# A minibinder for stringent starvation protein B

Stringent starvation protein B, here from Alphaproteobacteria, is best known as an adaptor that delivers tagged proteins to the ClpXP protease. The site spanned several of its strands, a short helix, neighboring loops and the C-terminal tail.

Target sequence: MSDDLPDSLIPYDEIVQEALRAVVGRVLDEVQQTGGLPGTHHFYITFKTQAPDVDIPKHLVERFPDEMTIVLQNKFWDLKVSDQHFEVSLTFNQVAAHLVIPFSAITAFVDPAVNFALQFQVQSDEIPEPHDEAENDGPQVTNEDGSNVVTVDFGKKK

Starting 66-residue binder: GPSLEELLRRFKEAIEQGDKEEVRRIFRQIHRAFEEENEPGGDQDLEDLEIINEALILFLDFFRNQ

In silico complex, binder last:
């Protein structure tokens, strides 16, 4: 009787993900307004290169066909933050590239200087695979509360 | 010091052993080595980014599965 929960008509998971992605947008907007990152902050931003509306040079997609990490620190330009995406120019192997990255494509945002990290849910994992078969010898996944946020400790206080 | 490739190898070994403190320690070494090689000019070496990308994904997955 009570072991079946109704499907929620309120898409809480989507709302939470959108809110957390807005944190990234807010941080990048602050960087745009001040013209740089304060102190020793630097950001590792990981995103799905083939997600909808990602616009980056073809050779980067070929090199990183699934996910790519970029680093925002000292040398970037043309940082522009909008409601749905950010744009930035960086050099890779001495060649300038302009990137357009929707917040919806971001899978991780990390600032190691202050042990801050957000990891966004990866929806591309196969759902109908044999987790009903109790084959649990593979990688252990502990989704205790179904949270899309991963808290990490980089041990910066050393 | 050790190269990013060697640090990644040691990092994977620490993950297999489940040694949380060693995983954190080696990740900090990877991070520091990347900053030293890429910080002065701001250019991002694509081979180094491949290593950073893999290390970051493994790090986050390791602690999510704890």

All structures and outcomes were computed, so each comparison reflects how a model judged the interface rather than measured binding. Each variant was built on the best design so far, called the reference, and replaced it only by ranking better. Mutations always refer to the binder.

## The second and third helices and their connecting loop

R28→T/L56→K ranked worse than the starting design. In the binder's second helix, R28 had hydrogen-bonded to the backbone of target F154, whereas threonine made no lasting contact. In the third helix, K56 gained a salt bridge to target E67 but gave up leucine's nonpolar contact with target V110. Either loss could have mattered.

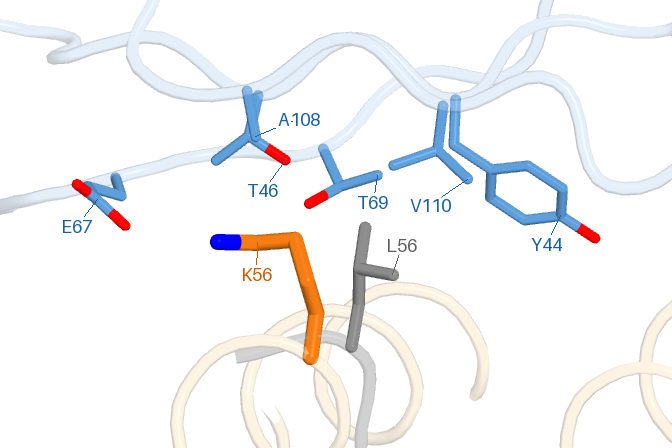
L56→K near target T46, E67 and V110, with the old side chain gray, the new one orange and target residues blue. Dashes in these pictures mark polar contacts in a single prediction; the text counts only contacts that most of the models share.

F34→M/R64→A scored level with the reference. Methionine in the second helix left target V71 and only grazed target Y44, while position 64, at the end of the third helix, remained peripheral.

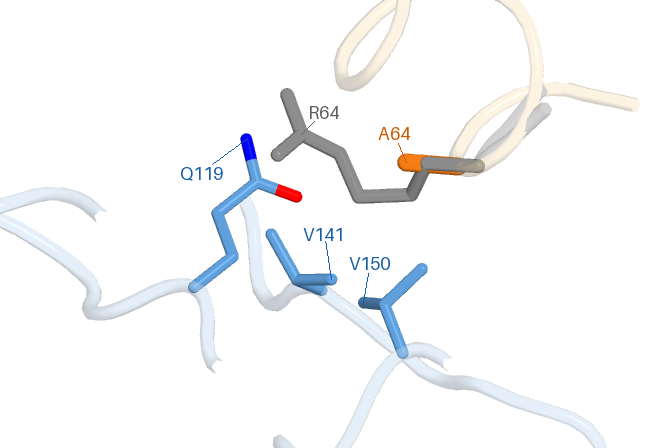
R64→A near target Q119, V141 and V150.

R28→V/D43→M was computed to be unfavorable. Valine still touched target F154, without the hydrogen bond. In the connecting loop, methionine could not reproduce aspartate's hydrogen bonds to target T91 and the backbone of target N93 and Q94, a plausible cost.

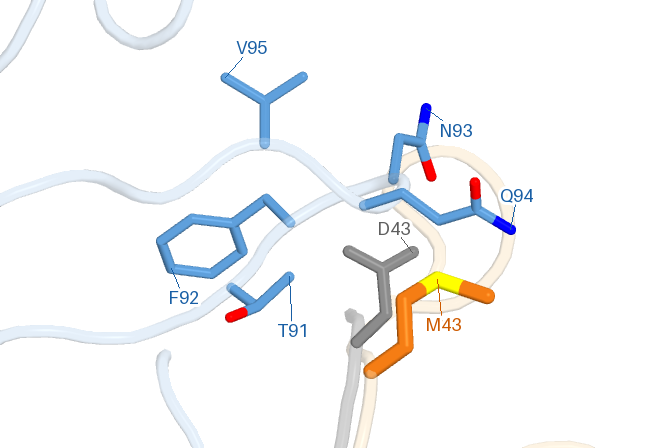
D43→M near target T91, N93 and Q94.

H31→Y/R64→M left the ranking about the same. Tyrosine in the second helix stayed against target H42 and P112 but lost histidine's hydrogen bonds to target H42 and Y44. Methionine settled against target Q119 and V150, with no net gain for the pair.

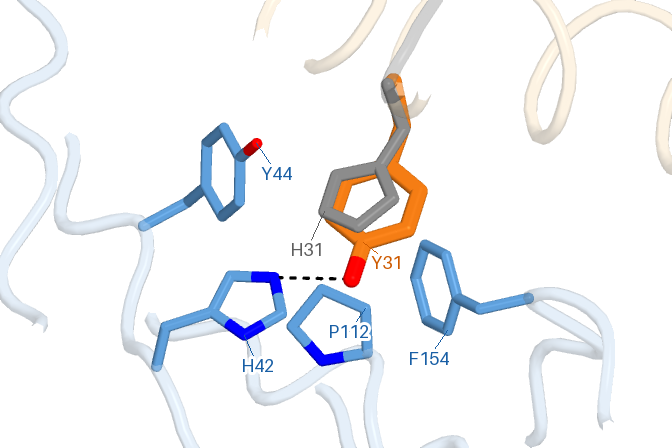
H31→Y near target H42, Y44 and P112.

G42→F/R64→K was expected neither to help nor to hurt. The loop phenylalanine reached target K75 and its backbone bonded to target T91, while lysine remained as marginal as arginine. The added contact did not show in the outcome.

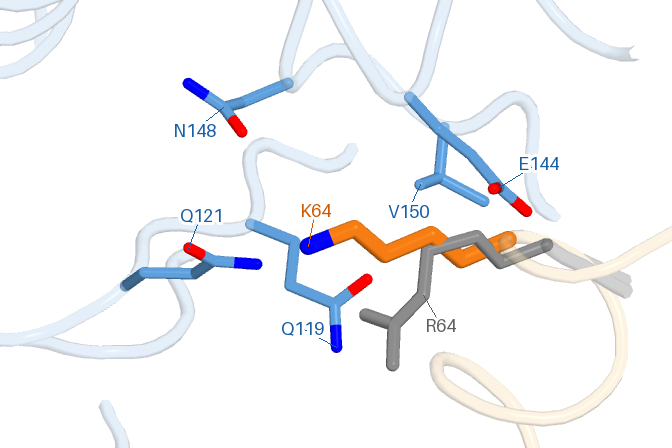
R64→K near target Q119, Q121 and V150.

D43→N/Q44→Y ranked alongside the reference. Asparagine lost the bond to target T91 but kept those to the backbone of target N93 and Q94. Tyrosine gave up glutamine's bond to target V71 yet lay against target V71 and F92, preserving the loop's main-chain pairing with target T91 and N93.

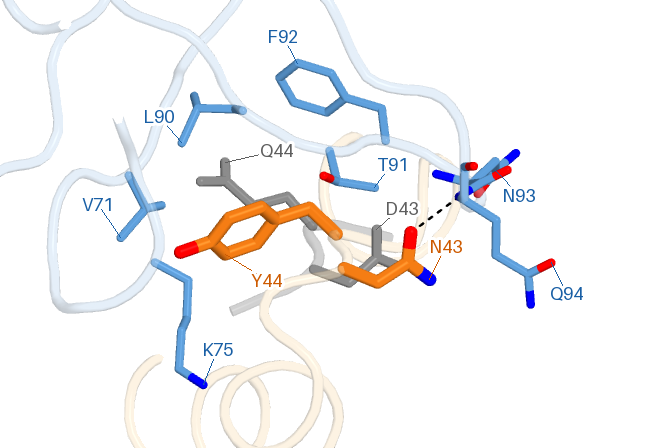
D43→N/Q44→Y near target V71, T91, F92, N93 and Q94.

D43→I/L46→Y scored below the reference. Isoleucine, like methionine, dropped the hydrogen bonds of position 43. At the start of the third helix, leucine had nestled among target L60, F64 and F92. Tyrosine kept these neighbors and bonded to target H59, but binder E50 and N53 lost contacts, perhaps through crowding.

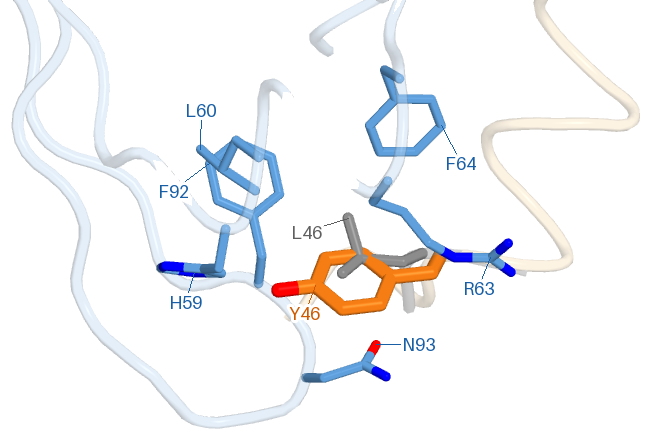
L46→Y near target H59, L60, F64 and F92.

## The target's tail and the rim of its hydrophobic patch

R24→I/L49→V was expected to hurt. The second-helix arginine had hydrogen-bonded to the backbone of target D153, and isoleucine lost touch with the tail. Valine in the third helix still met target F92 and added target F64, so the lost tail contact was the more visible explanation.

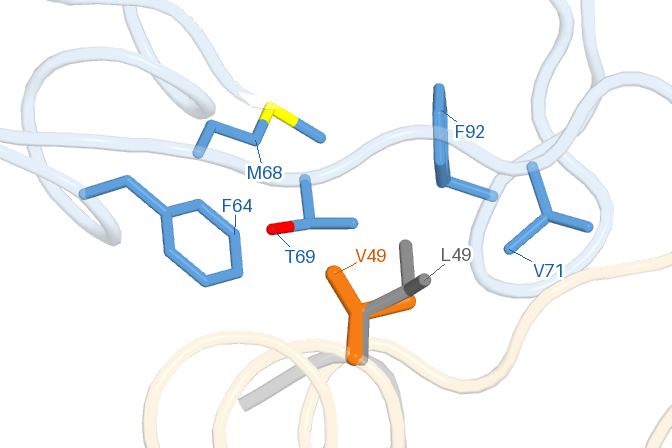
L49→V near target F64 and F92.

E50→R/F59→L, both in the third helix, was computed to be neutral. The charge reversal replaced a salt bridge to target R63 with likely repulsion, but binder E47 formed a bridge instead and may have compensated. Leucine retained phenylalanine's contacts with target V152 and F154.

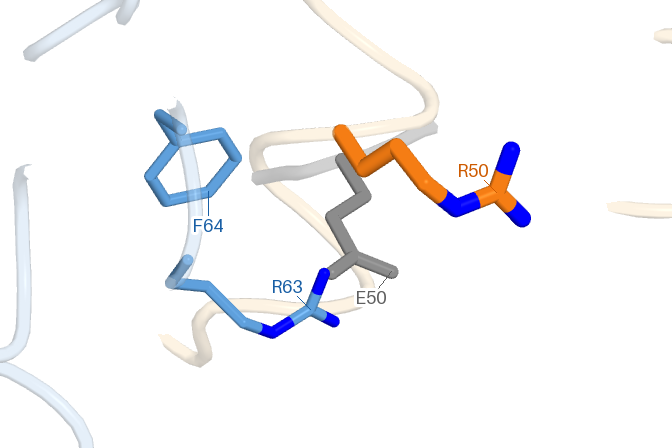
E50→R near target R63 and F64.

## The surface around target Y44

H31→L/E39→V ranked far better and became the reference. Leucine rested against target Y44 and P112, and binder E35 took over histidine's hydrogen bond to target Y44. A compact nonpolar group probably suited those rings, with the polar bond supplied from the side. Valine, ending the second helix, only brushed target Q73, although removing glutamate's charge may also have contributed.

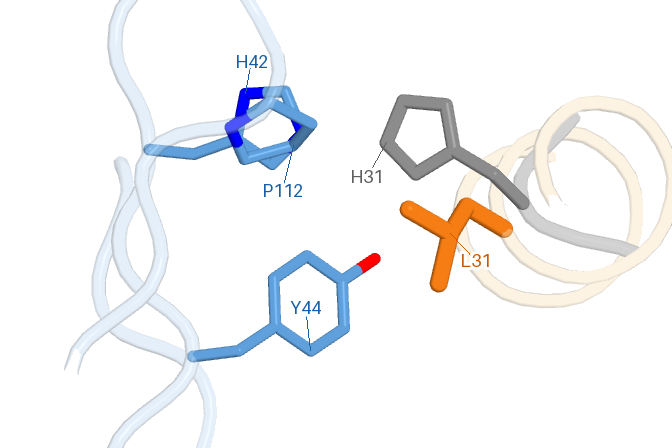
H31→L near target H42, Y44 and P112.

## Contacts across the site

R24→I/L46→F scored below this new reference. Isoleucine touched target D153 and F154 this time, but again lacked the backbone bond. Phenylalanine added contact with target F64, while binder D43 lost its bond to target T91. Both positions had now appeared twice in unfavorable pairs, though never alone.

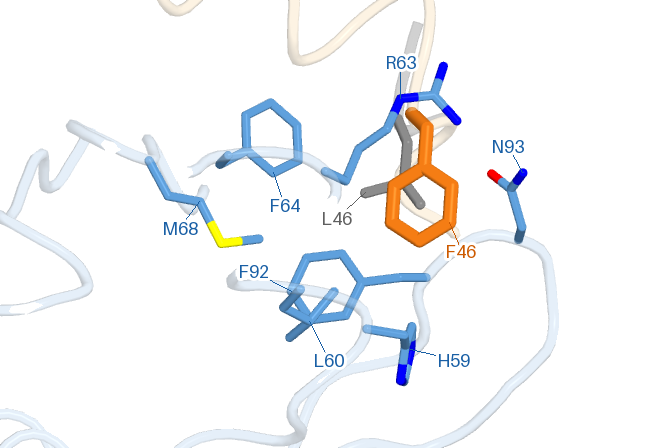
L46→F near target L60, R63, F64 and F92.

With R28→E/F63→W, the ranking hardly moved. Glutamate lost arginine's bond to the backbone of target G155, and tryptophan, late in the third helix, reached target V152. Unless these effects canceled, R28 was dispensable, hinting that K56 and M43 had been the earlier liabilities.

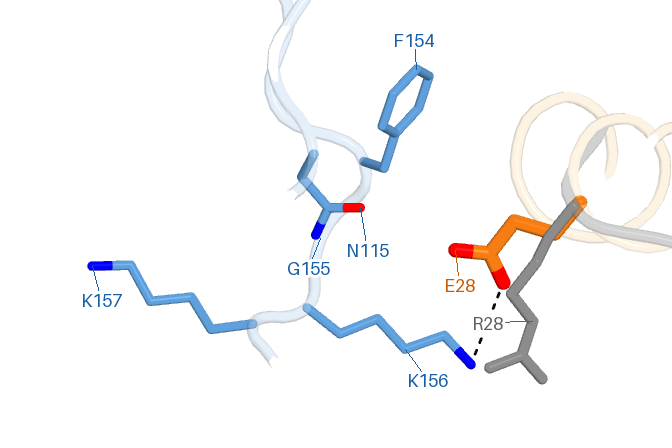
R28→E near target F154, G155 and K156.

V39→S/G42→H also scored about even. Serine merely skimmed target N74, and histidine met target K75 much as phenylalanine had. This tolerance at position 39 pointed toward L31 as the main source of the earlier gain, without proving it.

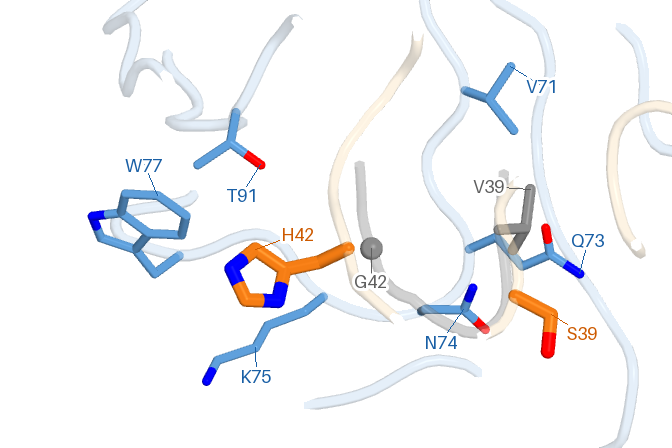
V39→S/G42→H near target Q73, N74, K75 and T91.

G42→Y/I52→M was computed to make little difference. Tyrosine extended to target N74 and K75, and methionine in the third helix kept isoleucine's contact with target Y44. None of the rings tried at position 42 had come with an improvement.

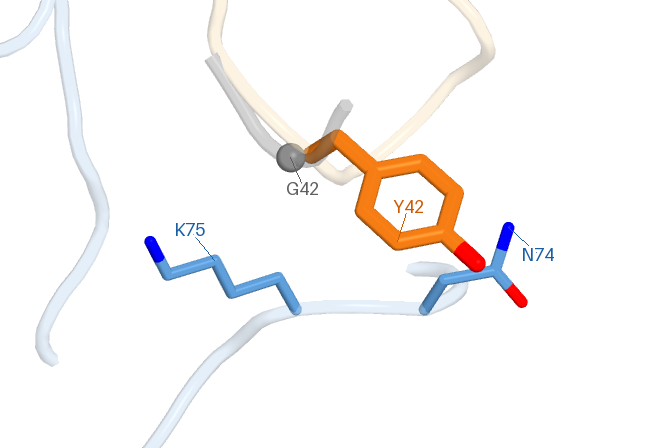
G42→Y near target N74 and K75.

L31→R/E50→D ranked worse. Arginine still lay against target Y44 and P112, and aspartate kept the salt bridge to target R63, though with less close packing. Placing a charge on the surface that leucine had covered was a likely penalty.

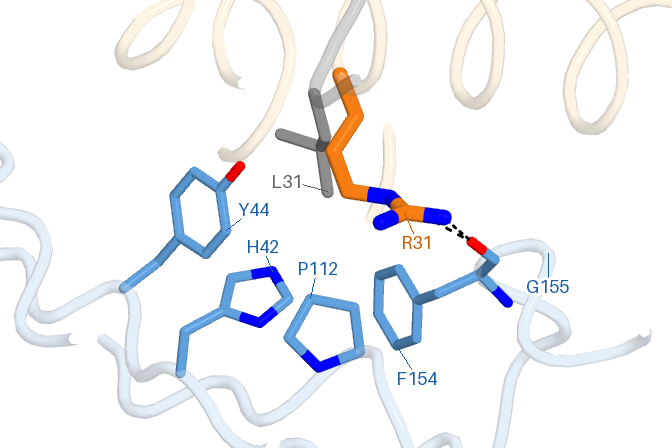
L31→R near target H42, Y44 and P112.

## The strand around target T69 and its flanks

Q44→Y/N53→T scored above the reference and replaced it. Tyrosine again lay against target V71 and F92, keeping the main-chain pairing. In the third helix, asparagine had bonded to target T69 and the backbone of target E67, whereas threonine engaged both the side chain and backbone of T69. Since Q44→Y had been neutral in another pairing, threonine's fit to this strand may have been decisive, but the two were not separated.

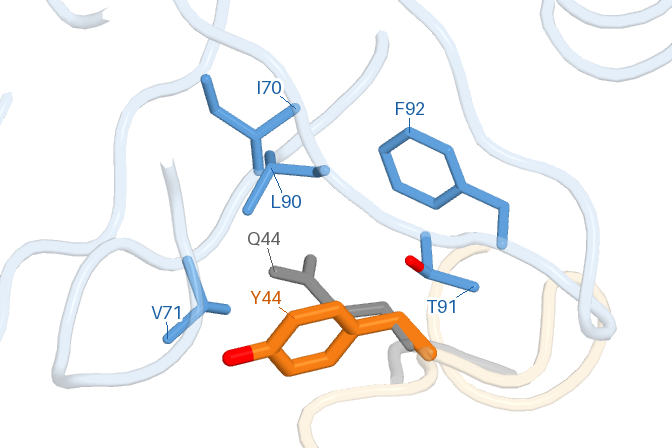
Q44→Y near target V71, T91 and F92.

F34→Q/E35→K was computed to be unfavorable. Phenylalanine had covered target Y44 and V71, and glutamate had hydrogen-bonded to target H42 and Y44. Both replacements made only glancing contacts, so the second helix lost nonpolar cover and polar bonds together.

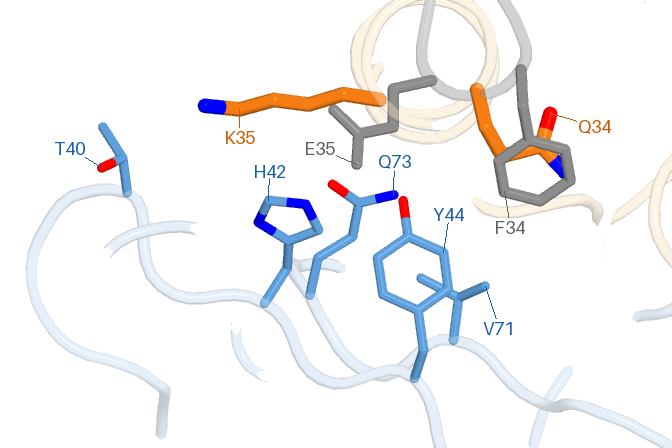
F34→Q/E35→K near target H42, Y44, V71 and Q73.

L46→R/E50→N ranked far worse. Arginine bonded to target H59 and N93 but left target F92, bringing a charge into the hydrophobic patch. Asparagine could not form the salt bridge to target R63. Because an earlier variant had tolerated losing that bridge, albeit with a substitute, arginine was the stronger suspect.

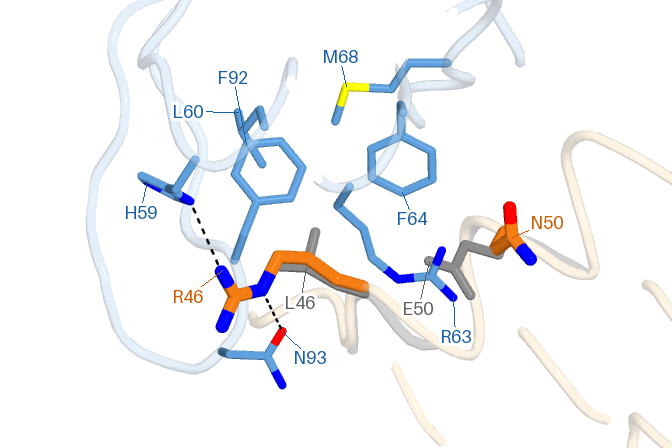
L46→R/E50→N near target L60, R63, F64 and F92.

D45→S/L56→I scored on a par with the reference. Loop position 45 stayed at the fringe of target N93. Isoleucine lost target V110 but kept target Y44, suggesting that lysine's charge had mattered more at position 56 than the missing V110 contact.

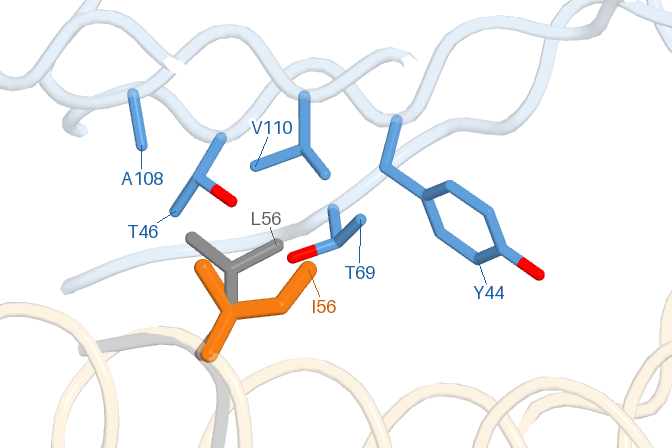
L56→I near target Y44 and V110.

## The assembled interface

The best design carried H31→L/E39→V/Q44→Y/N53→T. It ranked far better than the start, and its interface was predicted with confidence.

Final sequence: GPSLEELLRRFKEAIEQGDKEEVRRIFRQILRAFEEENVPGGDYDLEDLEIITEALILFLDFFRNQ

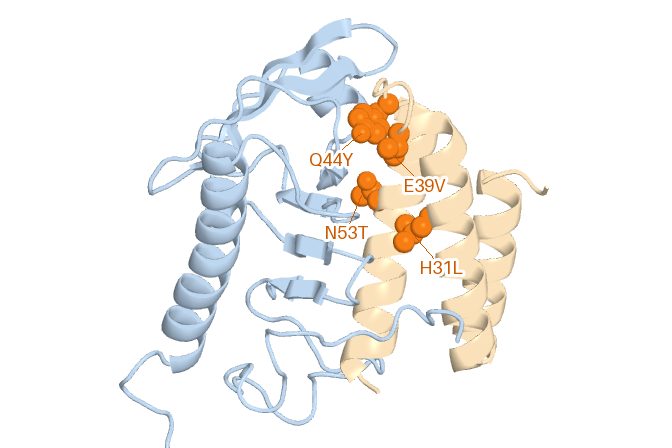
The final complex, with the target pale blue, the binder pale orange and side chains that differ from the start as orange spheres.

The predictions favored nonpolar cover on two target surfaces. Binder L31, F34, I52 and L56 surrounded target Y44, while binder L46 and L49 met target F64 and F92, with the binder's Y44 against target V71 and F92. Leucine was preferred at 31 and 46. Variants with positive charge at 31, 46 or 56, or an aromatic ring at 46, ranked worse.

Around those surfaces, the predictions favored well-placed polar groups on the binder: R24 for the backbone of target D153, E35 for target H42 and Y44, aspartate or asparagine rather than a hydrophobic residue at 43, T53 for target T69, and an acid near target R63. Extra bulk at binder positions 42, 63 and 64 brought no evident benefit. Because mutations came in pairs, these preferences remained inferences.